# Side-chain edits in a minibinder against a CinA C-terminal domain-containing protein

Target sequence: MRFTHLEGPILNQEKLVSISFELGELLKSKGYSFTCAESCTGGWVGHSLTSVPGSSEWFGSSFITYSYEAKTQILGVSSSDLDNFGAVSEEIVGQMVSGALSKSGANVGVAISGIAGPTGGTETKPVGTVCFAWKVNDQEIVTSTEHFSGERNDVRYFSVERALLGTIKLLKNT

Starting binder, 79 residues: QLNVDFDGLSDEELRELNRRFISASDEELQEMIEDAEAQGASLEDVREYFRRLLRAAAERQLEDDDDDGDDDDDFRRRQ

Modelled complex:
Amino acid sequence: MRFTHLEGPILNQEKLVSISFELGELLKSKGYSFTCAESCTGGWVGHSLTSVPGSSEWFGSSFITYSYEAKTQILGVSSSDLDNFGAVSEEIVGQMVSGALSKSGANVGVAISGIAGPTGGTETKPVGTVCFAWKVNDQEIVTSTEHFSGERNDVRYFSVERALLGTIKLLKNT
Amino acid sequence: QLNVDFDGLSDEELRELNRRFISASDEELQEMIEDAEAQGASLEDVREYFRRLLRAAAERQLEDDDDDGDDDDDFRRRQ
């Protein structure tokens, strides 16, 4: 018998913590520290990271900026760009990751903004649309837009997983 | 097999098991759970297996950081 949990895919908690452990080992090997800016994930990235014993060595803070006002006031996201592009856009997650790095002093970061549903989608940005930005030191910001399937917590899980795995991939390539 | 003795594995073997978990697809995980259930295990048993794996790997890394001699052994000798 298969079990489908309302919290997203099976073994999701265990998998995210295992991914966070691998990220942490990679960060330590490079002498790097990490931050994140979350919106639709609601702190799940930070929870996964801090579930790793010893994570205080490479993780000091993260930001949950759920509203437009929080993105502007905490992370310095442009209010006019929010109006022009919307919060779920590569332009805005780029500003979010830059703000998180500036406020935290970390040198590696990821930002996430998306539409987990069941409502909030539009014709051009349906439910399941999630934008990401990664930044490593002074390198160019890398962005991506993904379209996840499933219910609200499936979309949120895949967003956390993508953010963490994407960070690992960038660190291994650069 | 959910009954692996992680203390008997090398640091690299533990890391490889963790990497395999990270790269497993949902279909591979579902098949693993079905196989474990056929052998009498539960989903919670599978969850606990992966928690034990992570704990073993993480504890090895923390133990490697500091091994400076702890004076607790001196108190035991007084008995």
């Amino acid at each position: 018998m298969r079990f489908t949990h309302l919290e997203g895919p099976i073994l999701n908690q265990e998998k995210l913590v295992s991914i966070s452990f691998e990220l942490g080992e990679l960060l330590k090997s490079k002498g790097y520290s990490f931050t994140c800016a979350e919106s639709c994930t609601g702190g799940w990235v930070g929870h996964s990271l801090t579930s790793v014993p010893g994570s205080s060595e490479w993780f000091g803070s993260s930001f949950i900026t759920y509203s437009y006002e929080a993105k502007t006031q905490i992370l310095g996201v442009s209010s006019s760009d929010l109006d022009n592009f919307g919060a779920v856009s590569e332009e805005i997650v780029g500003q979010m990751v830059s703000g998180a790095l500036s406020k935290s002093g970390a040198n590696v970061g990821v930002a996430i903004s998306g539409i987990a549903g069941p409502t909030g989608g539009t014709e051009t940005k349906p439910v399941g649309t999630v934008c990401f930005a990664w930044k490593v030191n002074d390198q160019e910001i890398v962005t991506s837009t993904e379209h996840f399937s499933g219910e609200r917590n499936d979309v949120r899980y895949f967003s956390v997983e993508r953010a963490l795995l994407g960070t690992i991939k960038l660190l291994k390539n650069t | 097999q959910l009954n692996v003795d992680f203390d008997g594995l090398s640091d690299e073997e533990l890391r490889e098991l963790n990497r395999r978990f990270i790269s497993a697809s949902d279909e591979e995980l579902q098949e693993m759970i079905e196989d474990a259930e056929a052998q009498g295990a539960s989903l919670e048993d599978v969850r606990e297996y992966f928690r034990r794996l992570l704990r073993a790997a993480a504890e090895r890394q923390l133990e490697d950081d500091d091994d400076d001699g702890d004076d607790d052994d001196d108190f035991r000798r007084r008995q």

The site lay mainly along a target helix running through Glu14, Lys15, Ser18, Phe21 and Glu25, together with the preceding loop bearing Ile10 and Leu11. Binder helices 1 and 3 lay against the target helix, and helix 2 met the loop. All structures and binding effects described here were predicted computationally, and none is an experimental observation.

## Phe75Arg

Binder Phe75, in the acidic tail, had no stable target contact. Interaction with the target was predicted to be favoured in this variant, which became the parent sequence. Arg75 also made no lasting contact, so any benefit was presumably indirect. Elsewhere, binder Arg19 reached target Glu22, and Leu29 replaced Ile33 against target Ile10.

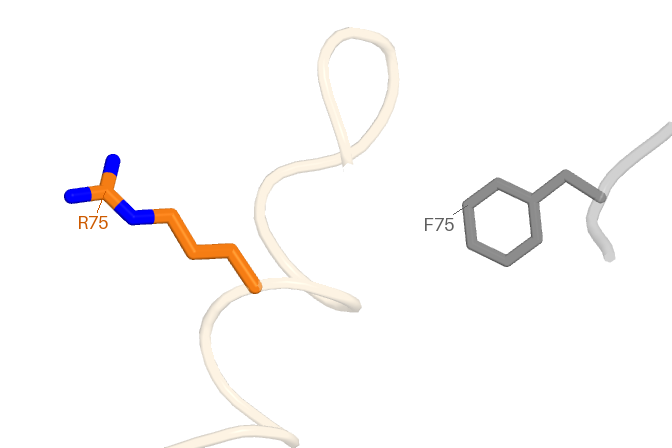
Phe75Arg, with the old binder overlaid on the new pose, the old side chain gray and the new orange; target residues, otherwise blue, are too distant to appear. These views use one predicted model apiece and draw its polar contacts as dashes; a bond that most other predictions lack is treated as absent in the text.

## Gln61Trp

Gln61, in binder helix 3, rested against target Phe21 and Glu25. The variant's modelled grip loosened sharply. Tryptophan kept both partners, but binder Arg15 lost its contacts with them and its salt bridge to target Glu22. The bulky ring may have displaced the arginine.

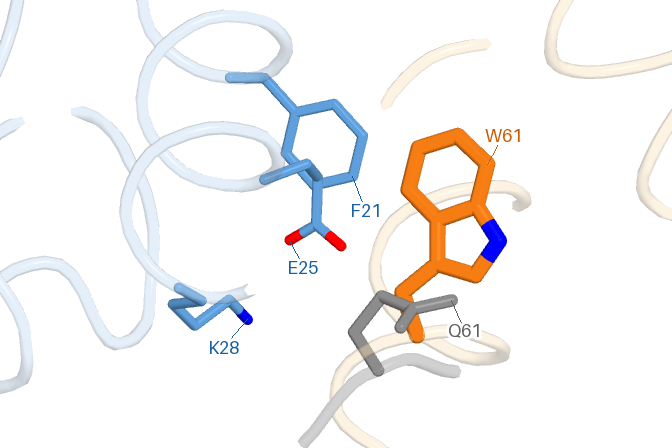
Gln61Trp with target Phe21, Glu25 and Lys28.

## Glu37Asp

Glu37, in binder helix 2, touched and hydrogen-bonded to target Thr4. With Glu37Asp, the computed complex seemed more loosely bound. Aspartate still touched Thr4 but, probably because it is shorter, missed the hydrogen bond. Binder Arg15 also lost target Phe21 and Glu22, and Asn18 no longer packed against target Ser18.

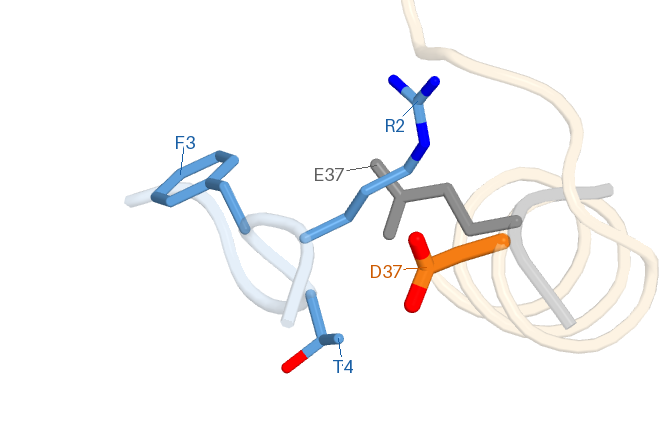
Glu37Asp with target Arg2, Phe3 and Thr4.

## Ile33Glu

Ile33, in binder helix 2, lay against target Leu11. The edit rendered the binder far less sticky in the prediction, and no reliable pose emerged. Burying a carboxylate against this hydrophobic loop was probably costly.

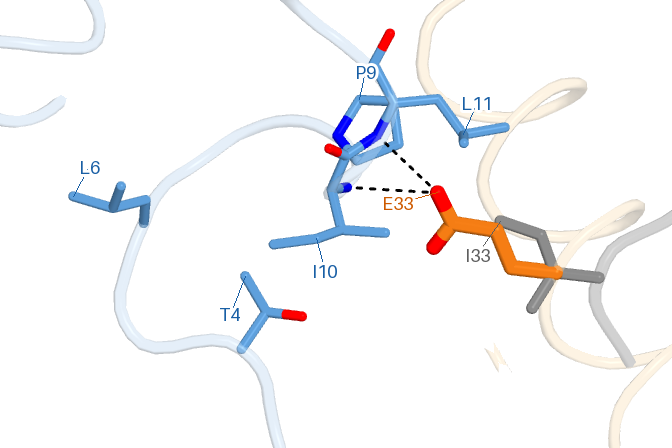
Ile33Glu with target Thr4, Leu6, Pro9, Ile10 and Leu11.

## Ala24Pro

Ala24, in the loop after binder helix 1, hydrogen-bonded through its backbone to target Lys15. Proline severely impaired predicted binding and left the pose uncertain. Its ring restricts backbone geometry and removes the amide hydrogen, either of which could have disrupted this turn.

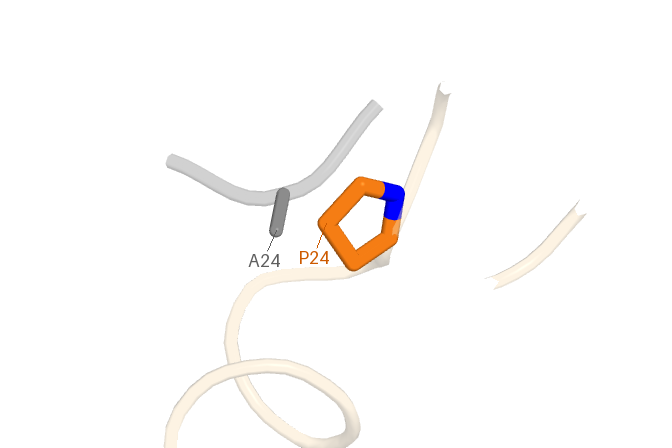
Ala24Pro, with no target residue near enough to draw.

## Asp26Gln

Asp26, in binder helix 2, only grazed target Gly8, Pro9 and Ile10. The variant's predicted association was stronger than that of the parent sequence, and the edit was retained. Gln26 lay against Pro9 and hydrogen-bonded to the Ile10 backbone, which its longer, neutral side chain probably reached more easily. Binder Arg19 gained a salt bridge to target Glu22, while Ile33 and Glu37 picked up target Ile10 and Phe3, respectively.

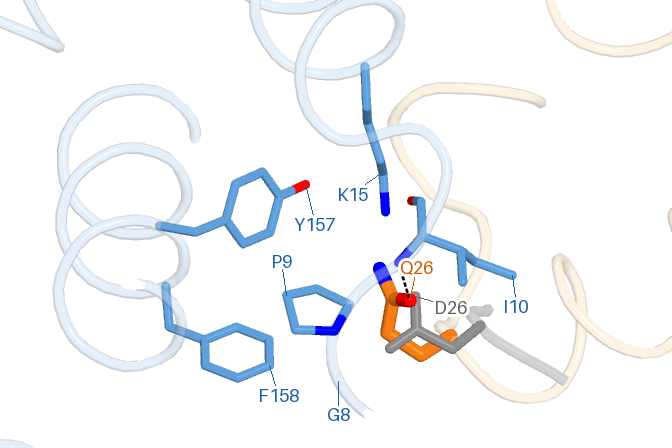
Asp26Gln with target Gly8, Pro9, Ile10, Lys15, Tyr157 and Phe158.

## Ile22Val

Ile22, in binder helix 1, contacted target Ser18, Ile19 and Glu22. The computed interaction was essentially unaffected, and the edit was not kept. Valine lost Glu22 but retained the other two, which apparently sufficed in this background.

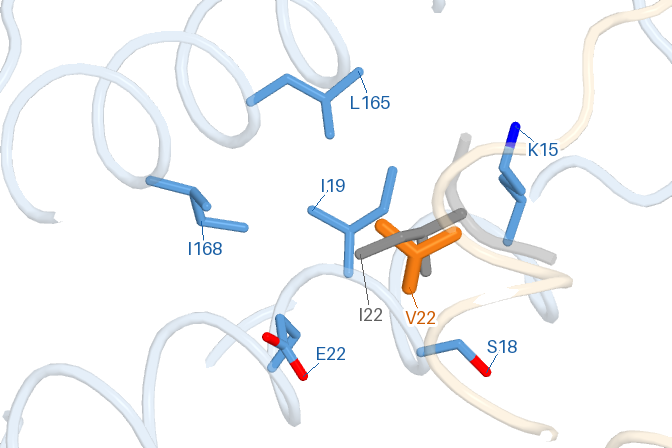
Ile22Val with target Lys15, Ser18, Ile19, Glu22, Leu165 and Ile168.

## Ala57Leu

Ala57, in binder helix 3, touched target Phe21. The predicted grip neither tightened nor loosened appreciably, and alanine stayed. Leucine found no additional partner, while binder Arg15, Glu34 and Ala58 lost contact with target Glu25, Phe3 and Phe21, respectively.

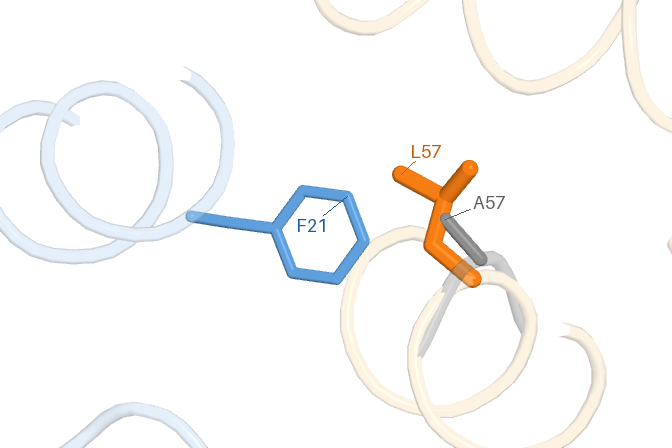
Ala57Leu with target Phe21.

## Gly40Tyr

Gly40, in the loop between binder helices 2 and 3, had no persistent target contact. With Gly40Tyr, the modelled complex seemed much more loosely bound and had no dependable pose. The turn may require backbone angles that glycine adopts most readily.

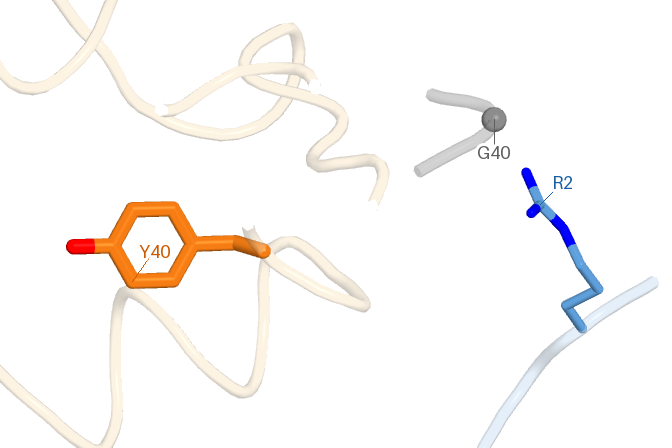
Gly40Tyr overlaid on the earlier pose, with target Arg2.

## Ile33Val

Binder Ile33 now contacted both target Ile10 and Leu11. Valine made the binder stickier in the prediction and joined the parent sequence. Val33 kept only Ile10, which binder Gln30 also reached, while Glu34 lost target Phe3. A smaller side chain that, unlike glutamate, remained hydrophobic may have let helix 2 settle better against the loop.

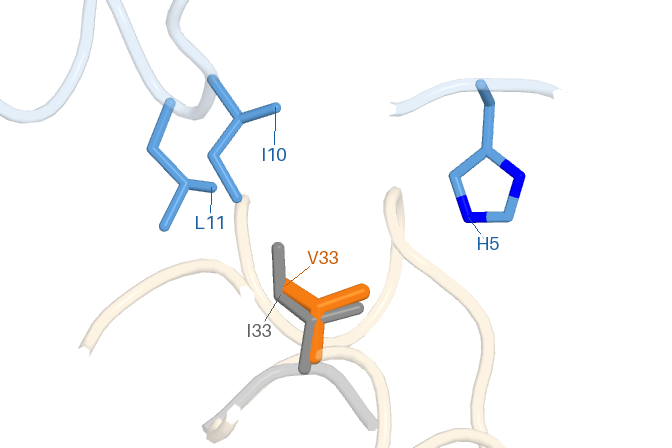
Ile33Val with target His5, Ile10 and Leu11.

## Ile22Val with Val33 present

Binder Ile22 still touched target Ser18, Ile19 and Glu22. Here, valine greatly impaired predicted binding, and no trustworthy pose was obtained. Only Ile33Val distinguished this background from the one that had tolerated the edit. Trimming both side chains may have removed too much packing, although the contacts did not establish this.

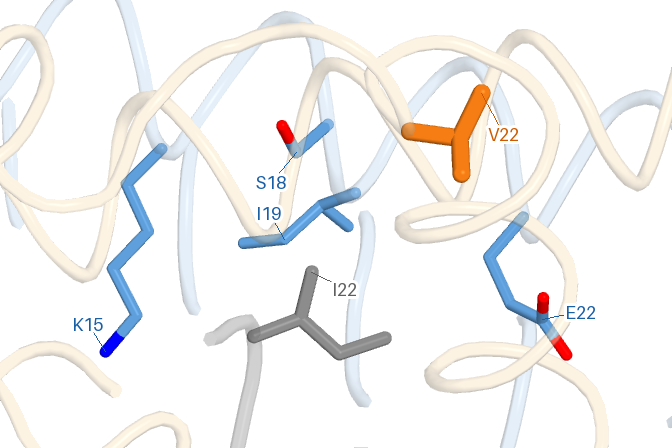
Ile22Val overlaid on the earlier pose, with target Lys15, Ser18, Ile19 and Glu22.

## Glu34His

Glu34, in binder helix 2, brushed target Arg2 and Phe3. The variant's computed association was far weaker than that of the parent sequence. His34 held no stable contact, the pose shifted, and binder Arg15 lost target Phe21, Glu22 and Glu25. The acid's attraction to Arg2 may have helped orient the binder.

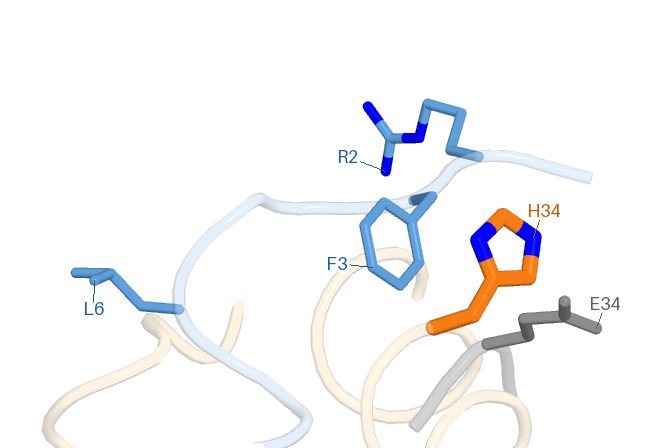
Glu34His with target Arg2, Phe3 and Leu6.

## Asp70Gly

Asp70, in the binder's tail, made no sustained target contact. The predicted interaction was about unchanged, and the edit was set aside. Glycine likewise stayed clear of the target, and the loss of contact between binder Phe50 and target Glu14 had no evident cost.

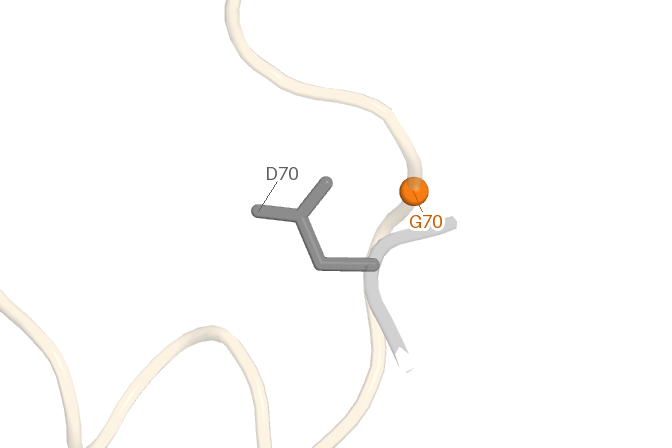
Asp70Gly, with the old binder overlaid on the new pose and no target residue in drawing range.

## Leu43Val

Leu43, in binder helix 3, made only glancing contact with target Leu11. The modelled grip stayed much the same, and leucine was kept. Valine had no regular target partner, suggesting that the original contact contributed little.

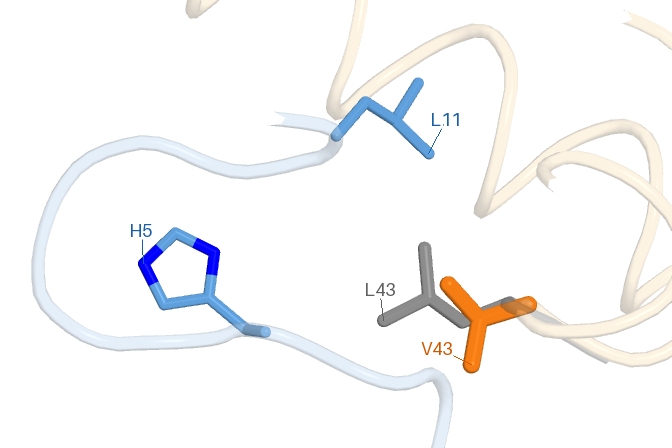
Leu43Val with target His5 and Leu11.

## Ala57Leu with Val33 present

Binder Ala57 still lay against target Phe21. With leucine, the predicted complex seemed about as tightly bound, and the parent sequence was unchanged. Leu57 again touched only Phe21, so its bulk apparently added little. Binder Arg15 lost target Phe21 and Glu25 but kept its salt bridge to Glu22.

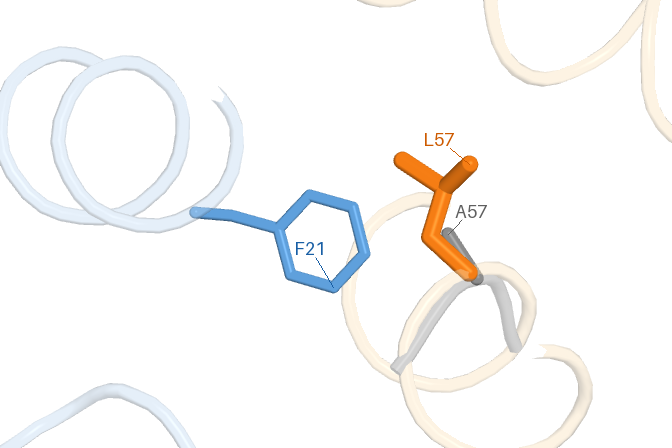
Ala57Leu beside target Phe21.

## The final design and what the target favoured

The best design carried Asp26Gln/Ile33Val/Phe75Arg. It was predicted to bind far better than the starting binder, with a confidently modelled interface.

Final sequence: QLNVDFDGLSDEELRELNRRFISASQEELQEMVEDAEAQGASLEDVREYFRRLLRAAAERQLEDDDDDGDDDDDRRRRQ

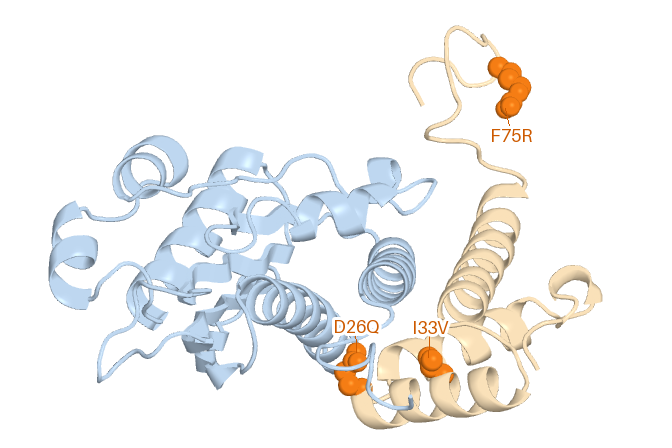
The final complex, with the target pale blue, the binder pale orange and the side chains that differ from the start as orange spheres.

The predictions favoured hydrophobic cover for target Ile10 and Leu11, supplied by binder Phe21, Leu29, Val33, Val46 and Phe50, with a neutral Gln26 reaching the loop backbone. Along the target helix, binder Leu54, Ala57, Ala58 and Gln61 surrounded target Phe21, while Asn18 and the Ala24 backbone hydrogen-bonded to target Ser18 and Lys15, respectively.

The target's acids were met by arginines: binder Arg51 paired with Glu14, Arg19 with Glu22, and Arg15 with Glu22 and Glu25. Every variant recorded as losing the bridge from Arg15 to Glu22 had weaker predicted binding, although no edit tested that arginine directly.

The predictions also favoured keeping binder Ile22 alongside Val33, glutamates at 34 and 37, and glycine at 40. They argued against an acid at binder position 33, proline at 24 and tryptophan at 61, and offered no reward for enlarging Ala57.